Scientist: The target is an HdeA/HdeB family protein from Alphaproteobacteria: MKLVIAICCTTMLVTCQEAAAATPALSAVDFSTMSCEQFWQRTPASDRGPFLFWLSGYFGHKKSSPVLDPASFTEKTKALADYCAKQPGDNVLSAAEKAFSD

The starting nanobody, numbered sequentially rather than by an antibody scheme, is: QVQLVESGGGLVQAGGSLRLSCAASGFTASLAVMAWFRRAPGKEREFVAAIRLDDGITFYTDSVKGRFTISRDHAKNTVSLQMNSLRPEDTAVYYCAASLAYLFPRNKDWYAYWGQGTRVTVSA

This is the structural model for those sequences.
Amino acid sequence: MKLVIAICCTTMLVTCQEAAAATPALSAVDFSTMSCEQFWQRTPASDRGPFLFWLSGYFGHKKSSPVLDPASFTEKTKALADYCAKQPGDNVLSAAEKAFSD
Amino acid sequence: QVQLVESGGGLVQAGGSLRLSCAASGFTASLAVMAWFRRAPGKEREFVAAIRLDDGITFYTDSVKGRFTISRDHAKNTVSLQMNSLRPEDTAVYYCAASLAYLFPRNKDWYAYWGQGTRVTVSA
């Protein structure tokens, strides 16, 4: 992130433009190596939403359906969360396959 | 595996105040947004207020802005709705709801968990 941010300014004129604050480089996310615990308890909620949509789309590819139904998505993500609560050590991709396989 | 339990409903005169609470239990680390919806007699559930649990950003329906305040208590997994300057049209069953993602906080279809509701009656 950080397309060019930081700034600085006031009486310190030179400090007023966004000095580019370094953004952390994002690592690739490989769900095949991620546990339920890592997904639900160690990932910020702001990242989990996009991950849930990605997984929904990943498994939705098998059905060739471009439809996003809010109620269906919510039901399946609830099933994933409920499963992971009982099995925190299990792989999240395998759990998501079970939850999204309708 | 999340349960939501509301409390604090009751009868109050117009202009009065009431504080609702919603306690979450179970796998609460999965929750992203907690919200209040209400259902007046003969109507569908409508959005009242929501709060994002990680950063505290809040949302309100227009008719309650300035009168209702949603807040959270991380230590107790509790969200509260302070309702001031109550009007008869605020009469409803109030439901606590929780979502798993930061999406469309005003749309009930994105909420995975729901409480059973607590009744608020505002008399003239």

Colleague: All structures and binding effects here are computed estimates, with no experiment behind them.

Scientist: What does D54V do? The binder's Asp54, in CDR2, hydrogen-bonds to the backbone of target Ala45.

Colleague: Predicted affinity falls sharply, and the nanobody can no longer be placed reliably. Valine's side chain cannot hydrogen-bond, though losing the charge or disturbing the loop may also matter. The starting sequence remains the working design.

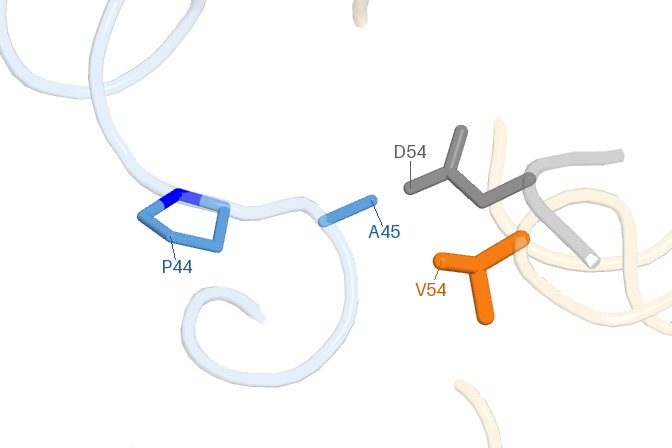
D54V beside target Pro44 and Ala45, with the old side chain gray, the new one orange and target residues blue. Here and below, any dashes link polar atoms that lie close in one sampled model; only those that persist from model to model count as bonds in the text.

Scientist: In CDR3, Tyr102 rests against target Ala45 and Ser46. What about Y102T?

Colleague: Predicted binding is essentially unchanged, so tyrosine stays. Threonine only grazes Ala45, suggesting that tyrosine's broader contact brings little net benefit.

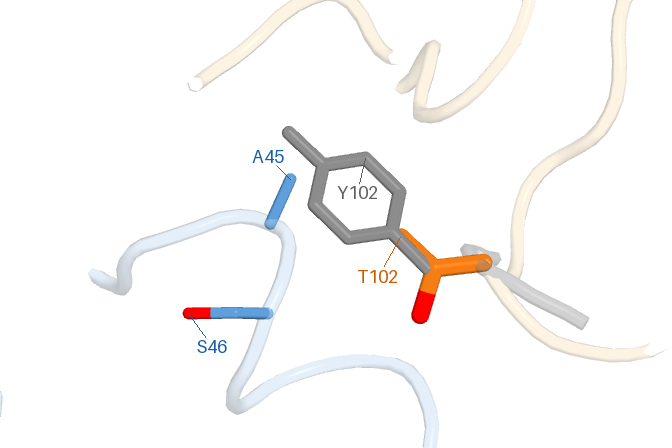
Y102T beside target Ala45 and Ser46.

Scientist: And L31E, where CDR1's Leu31 just brushes target Arg48?

Colleague: That design ranks far worse and is dropped. No dependable binding arrangement emerges, although glutamate could in principle pair with arginine. Leucine's faint contact doesn't explain so large a loss.

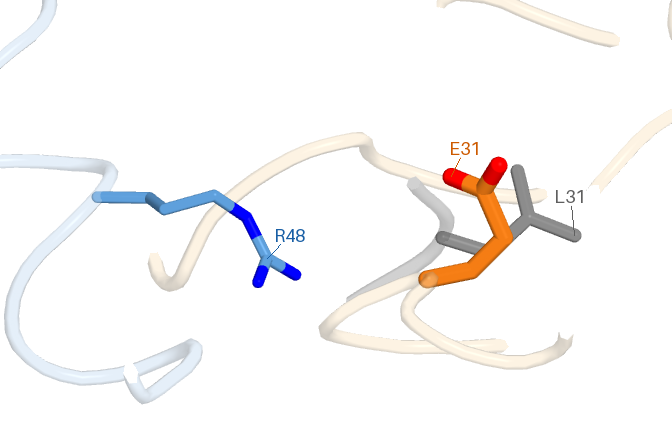
L31E near target Arg48.

Scientist: Also in CDR1, Ala29 hydrogen-bonds through its backbone to target Arg48. How does A29S fare?

Colleague: It ranks about level and isn't kept. Serine makes the same bond, as one might expect when the side chain takes no part in it.

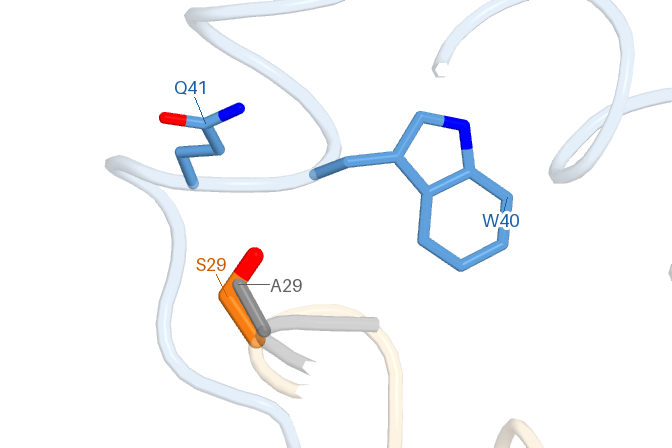
A29S near target Trp40 and Gln41.

Scientist: CDR3's Leu100 lies against target Trp40, Thr77, Lys78 and Ala81. What happens with L100Q?

Colleague: Predicted affinity holds steady, and leucine stays. Of those partners, glutamine keeps only Trp40, and binder Ser30 and Asp54 lose hydrogen bonds to the target. The contacts don't explain this tolerance.

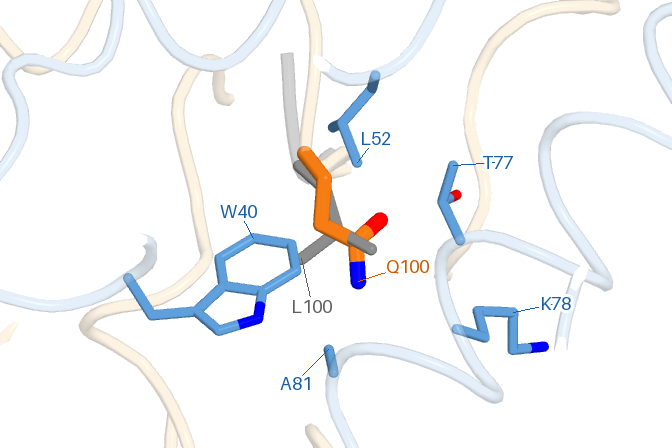
L100Q among target Trp40, Leu52, Thr77, Lys78 and Ala81.

Scientist: What if Y102H replaces the tyrosine lying against target Ala45 and Ser46?

Colleague: Predicted binding is improved, and this becomes the working design. Histidine touches the same residues, so perhaps its smaller polar ring suits that surface. Binder Asp54 loses its bond to Ala45, suggesting that this bond alone doesn't account for the D54V result.

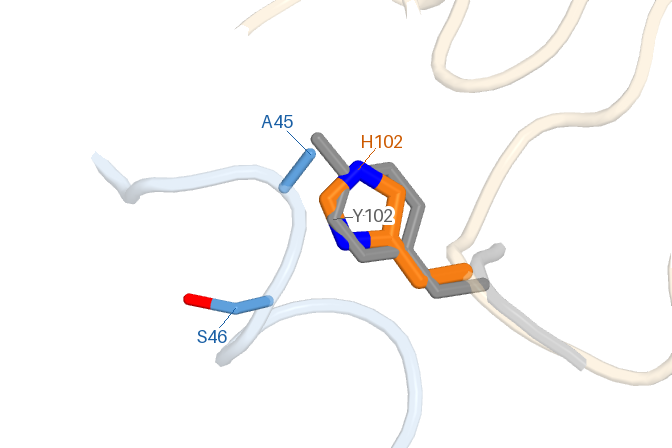
Y102H beside target Ala45 and Ser46.

Scientist: Tyr113 in CDR3 leans on target Lys78 and hydrogen-bonds to target Asp82. What does Y113D do?

Colleague: Predicted affinity falls steeply, so tyrosine is retained. Aspartate forms a salt bridge with Lys78 but gives up the ring's packing and the Asp82 bond, while binder Leu100 loses contact with target Ala81. The salt bridge apparently cannot compensate, and Asp82 may repel the new charge.

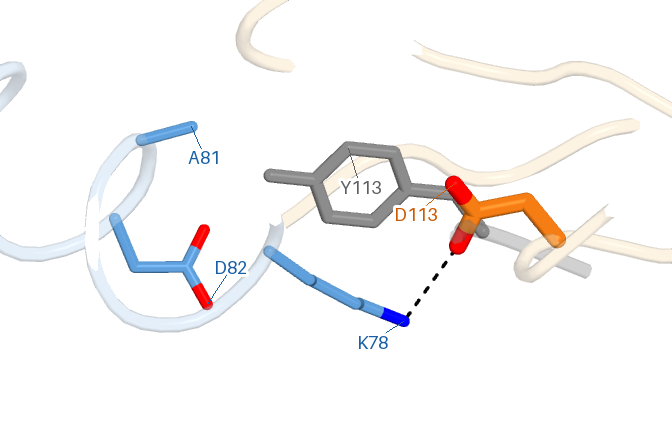
Y113D near target Lys78, Ala81 and Asp82.

Scientist: How about W110Y? That CDR3 tryptophan contacts target Phe53, Leu68, Pro70 and Phe73.

Colleague: The design ranks better, and the swap is carried forward. Tyrosine keeps those contacts except Leu68. A smaller aromatic ring may sit more comfortably on this hydrophobic patch, though no new contact explains the gain.

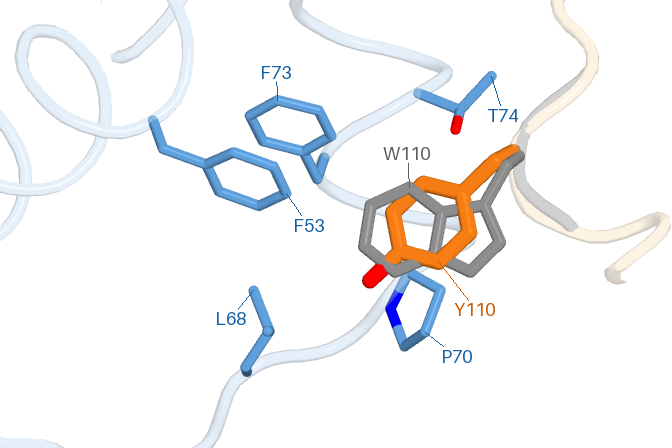
W110Y among target Phe53, Leu68, Pro70, Phe73 and Thr74.

Scientist: Binder His102 now sits against target Ala45 and Ser46. What comes of H102S?

Colleague: Predicted binding is reduced, so histidine stays. Serine only skims those residues, and binder Tyr113 loses its bond to target Asp82, although binder Asp54 gains one to Ser46. Either loss could contribute.

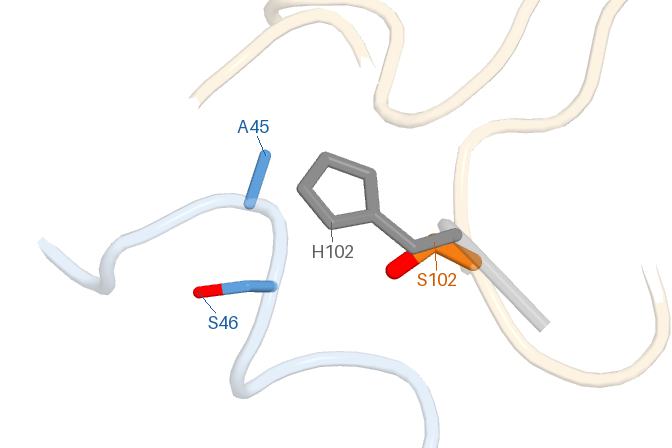
H102S beside target Ala45 and Ser46.

Scientist: CDR3's Ala101 has only a glancing contact with target Gly49. What about A101I?

Colleague: Predicted affinity rises, and isoleucine joins the working design. It nestles against target Gly49, Phe53 and Phe73, while binder Leu103 loses its Gly49 contact. The larger hydrophobic side chain probably fills space beside the aromatic rings that alanine leaves empty.

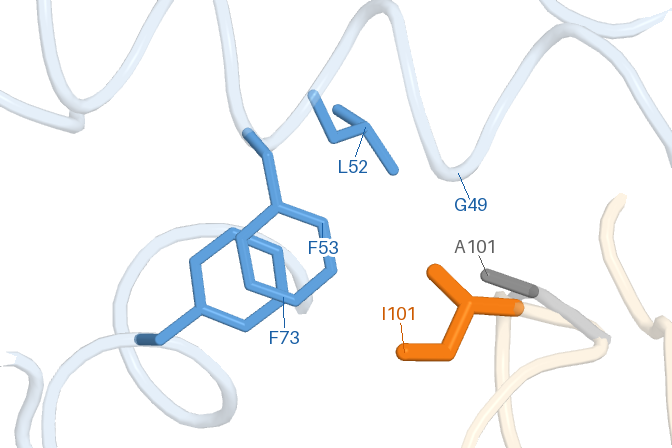
A101I among target Gly49, Leu52, Phe53 and Phe73.

Scientist: And Y110F, removing the hydroxyl from the ring that meets target Phe53, Pro70 and Phe73?

Colleague: The ranking hardly moves, and tyrosine remains. Phenylalanine has the same partners, which suggests that the ring does the work and the hydroxyl is dispensable.

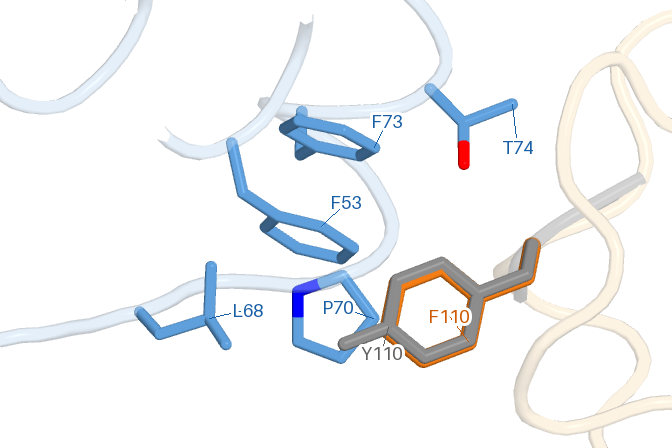
Y110F among target Phe53, Leu68, Pro70, Phe73 and Thr74.

Scientist: Leu103 in CDR3 now scarcely reaches target Phe53. How does L103F compare?

Colleague: Predicted binding is unchanged, so the swap is left out. Phenylalanine spreads across target Gly49, Pro50 and Phe53, but this extra contact apparently brings no net advantage.

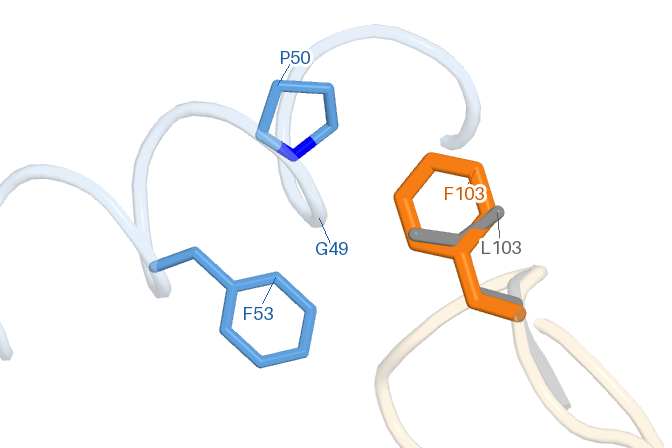
L103F near target Gly49, Pro50 and Phe53.

Scientist: What about A112Q, at the CDR3 alanine touching target Lys78?

Colleague: It ranks alongside the working design, which keeps alanine. Glutamine retains Lys78, reaches target Thr74 and hydrogen-bonds to target Thr77. That bond may only repay the cost of taking water away from the amide.

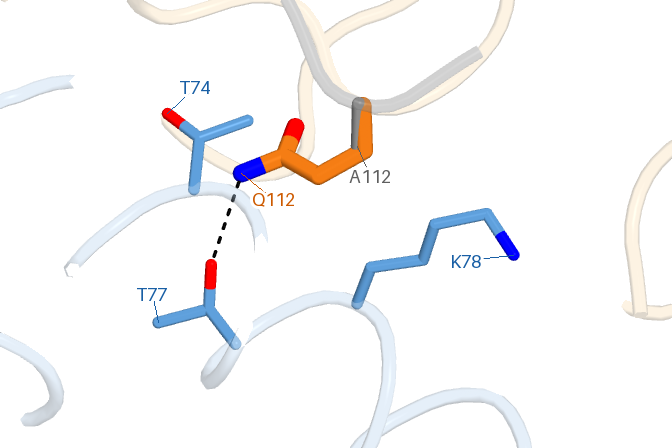
A112Q near target Thr74, Thr77 and Lys78.

Scientist: CDR1's Ser30 contacts target Trp40 and bonds through its backbone to target Arg48. What follows from S30Y?

Colleague: There is no clear change in predicted affinity, and serine stays. Tyrosine keeps both interactions and adds target Gln41, Ala81, Cys84 and Ala85, with a hydrogen bond to the Cys84 backbone. However, binder Phe27 loses Trp40 and Gln41, and binder Ile101 loses target Phe73, so gains and losses may cancel.

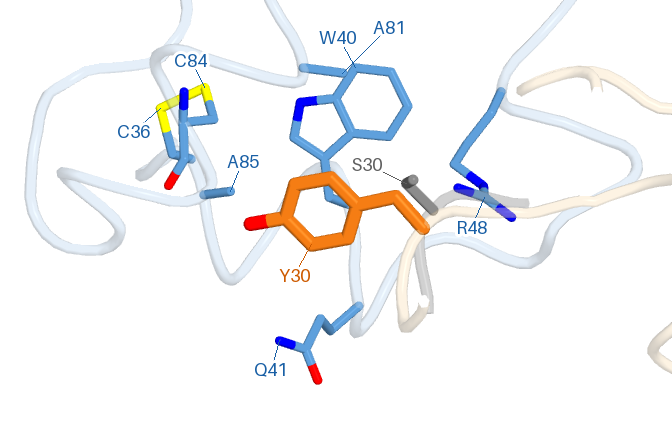
S30Y among target Trp40, Gln41, Arg48, Ala81, Cys84 and Ala85.

Scientist: What does L31K do at the leucine that lightly touches target Arg48?

Colleague: Predicted binding is greatly reduced, and leucine is retained. The nanobody's placement becomes uncertain. Since glutamate is also costly here, repulsion by Arg48 can't explain both results. Leucine may instead support the loop's shape through hydrophobic packing.

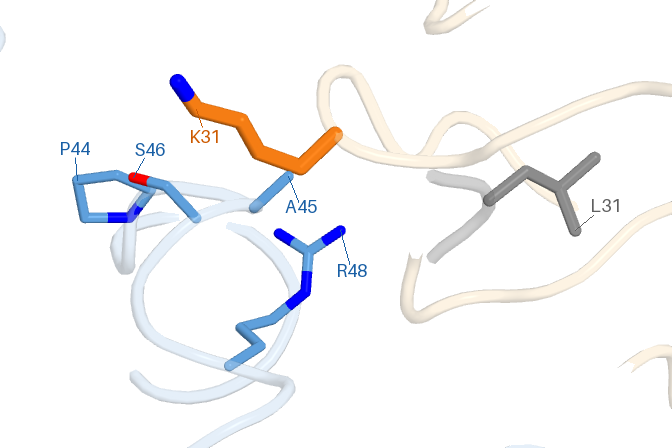
L31K, overlaid on the earlier design's pose, near target Pro44, Ala45, Ser46 and Arg48.

Scientist: And H102T, at the histidine resting on target Ala45 and Ser46?

Colleague: The two designs rank about equally, so histidine remains. Threonine keeps just the Ala45 contact. It also matches tyrosine in the starting background, so histidine's advantage may depend on context, and a ring doesn't seem essential.

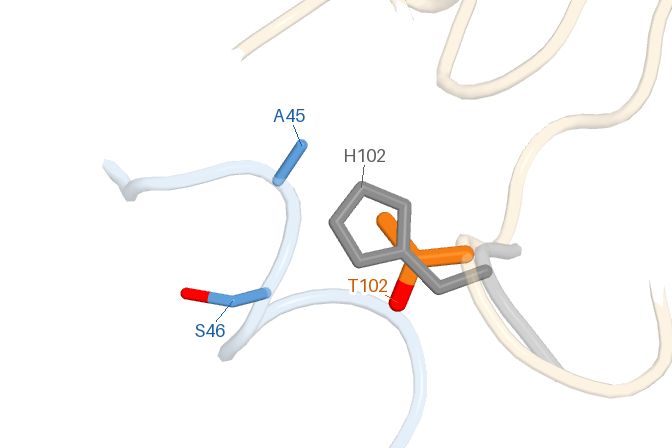
H102T beside target Ala45 and Ser46.

Scientist: Given binder Leu103's marginal contact with target Phe53, how does L103V fare?

Colleague: Predicted affinity stays about level, and the swap isn't adopted. Valine sits more fully against Phe53. With leucine, phenylalanine and valine all comparable, this position seems tolerant of hydrophobic side chains of different sizes.

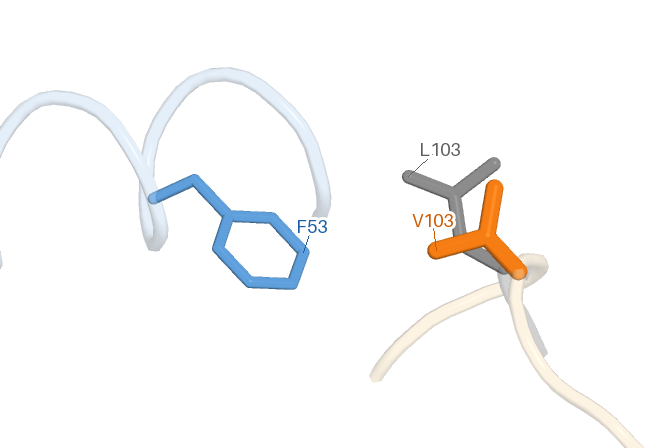
L103V beside target Phe53.

Scientist: CDR3's Asp109 touches target Pro70, and its backbone hydrogen-bonds to target Thr74. What about D109S?

Colleague: That leaves predicted binding unchanged, and aspartate stays. Serine preserves both interactions, so the negative charge probably contributes little.

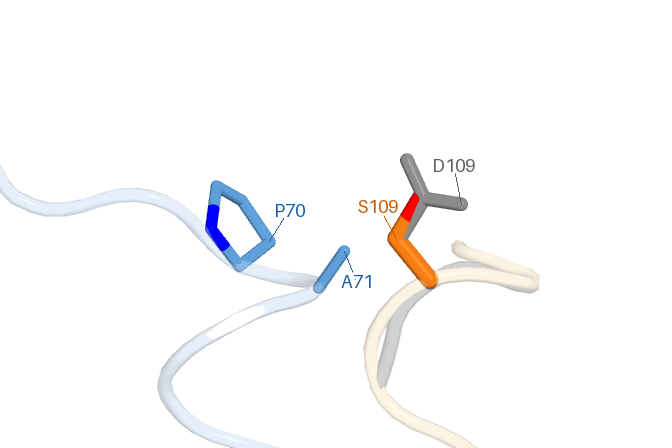
D109S near target Pro70 and Ala71.

Scientist: Ala32 in CDR1 only grazes target Ala45. What happens with A32S?

Colleague: The design ranks much the same and isn't carried forward. Serine hydrogen-bonds to target Arg48 while binder Ser30 loses its backbone bond to that arginine, plausibly an even trade.

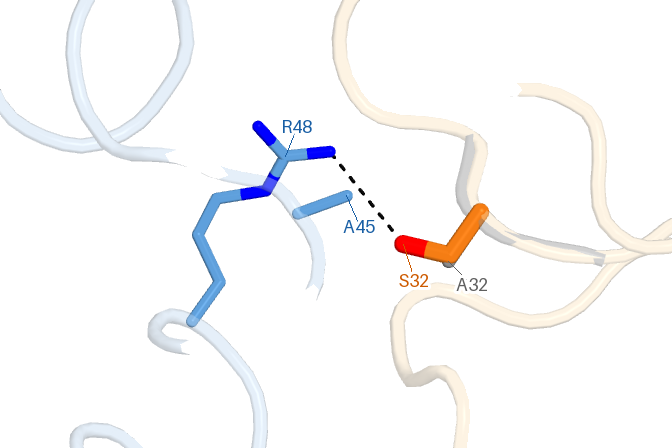
A32S near target Ala45 and Arg48.

Scientist: Which design is best overall?

Colleague: The one combining Y102H, W110Y and A101I, all in CDR3. It ranks far better than the start and has a confidently predicted interface: QVQLVESGGGLVQAGGSLRLSCAASGFTASLAVMAWFRRAPGKEREFVAAIRLDDGITFYTDSVKGRFTISRDHAKNTVSLQMNSLRPEDTAVYYCAASLIHLFPRNKDYYAYWGQGTRVTVSA

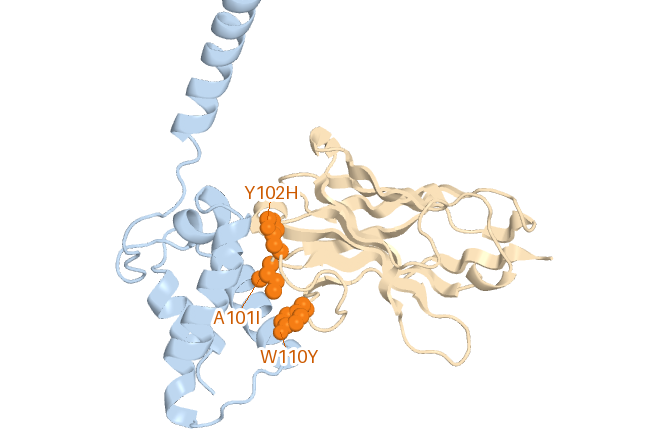
The final complex, with the target pale blue, the binder pale orange and the side chains changed by A101I, Y102H and W110Y as orange spheres.

Scientist: So what does this target want from a binder?

Colleague: The predictions favor well-fitted hydrophobic side chains against target Phe53 and Phe73: isoleucine at binder position 101 and a single aromatic ring, tyrosine or phenylalanine, at 110. Beside target Ala45 and Ser46, they favor histidine at 102, with threonine comparable in the final background. They also favor keeping binder Tyr113 against target Lys78 and Asp82. Binder Phe27, Ser30 and Leu100 cover target Trp40, though the latter two each tolerate a swap.

The changes to avoid, by these predictions, are either charge at binder Leu31, valine at Asp54, aspartate at Tyr113 and serine at His102. Extra contacts at binder positions 30, 103 and 112 leave predicted affinity level, so a new contact has to be weighed against what it may cost or displace.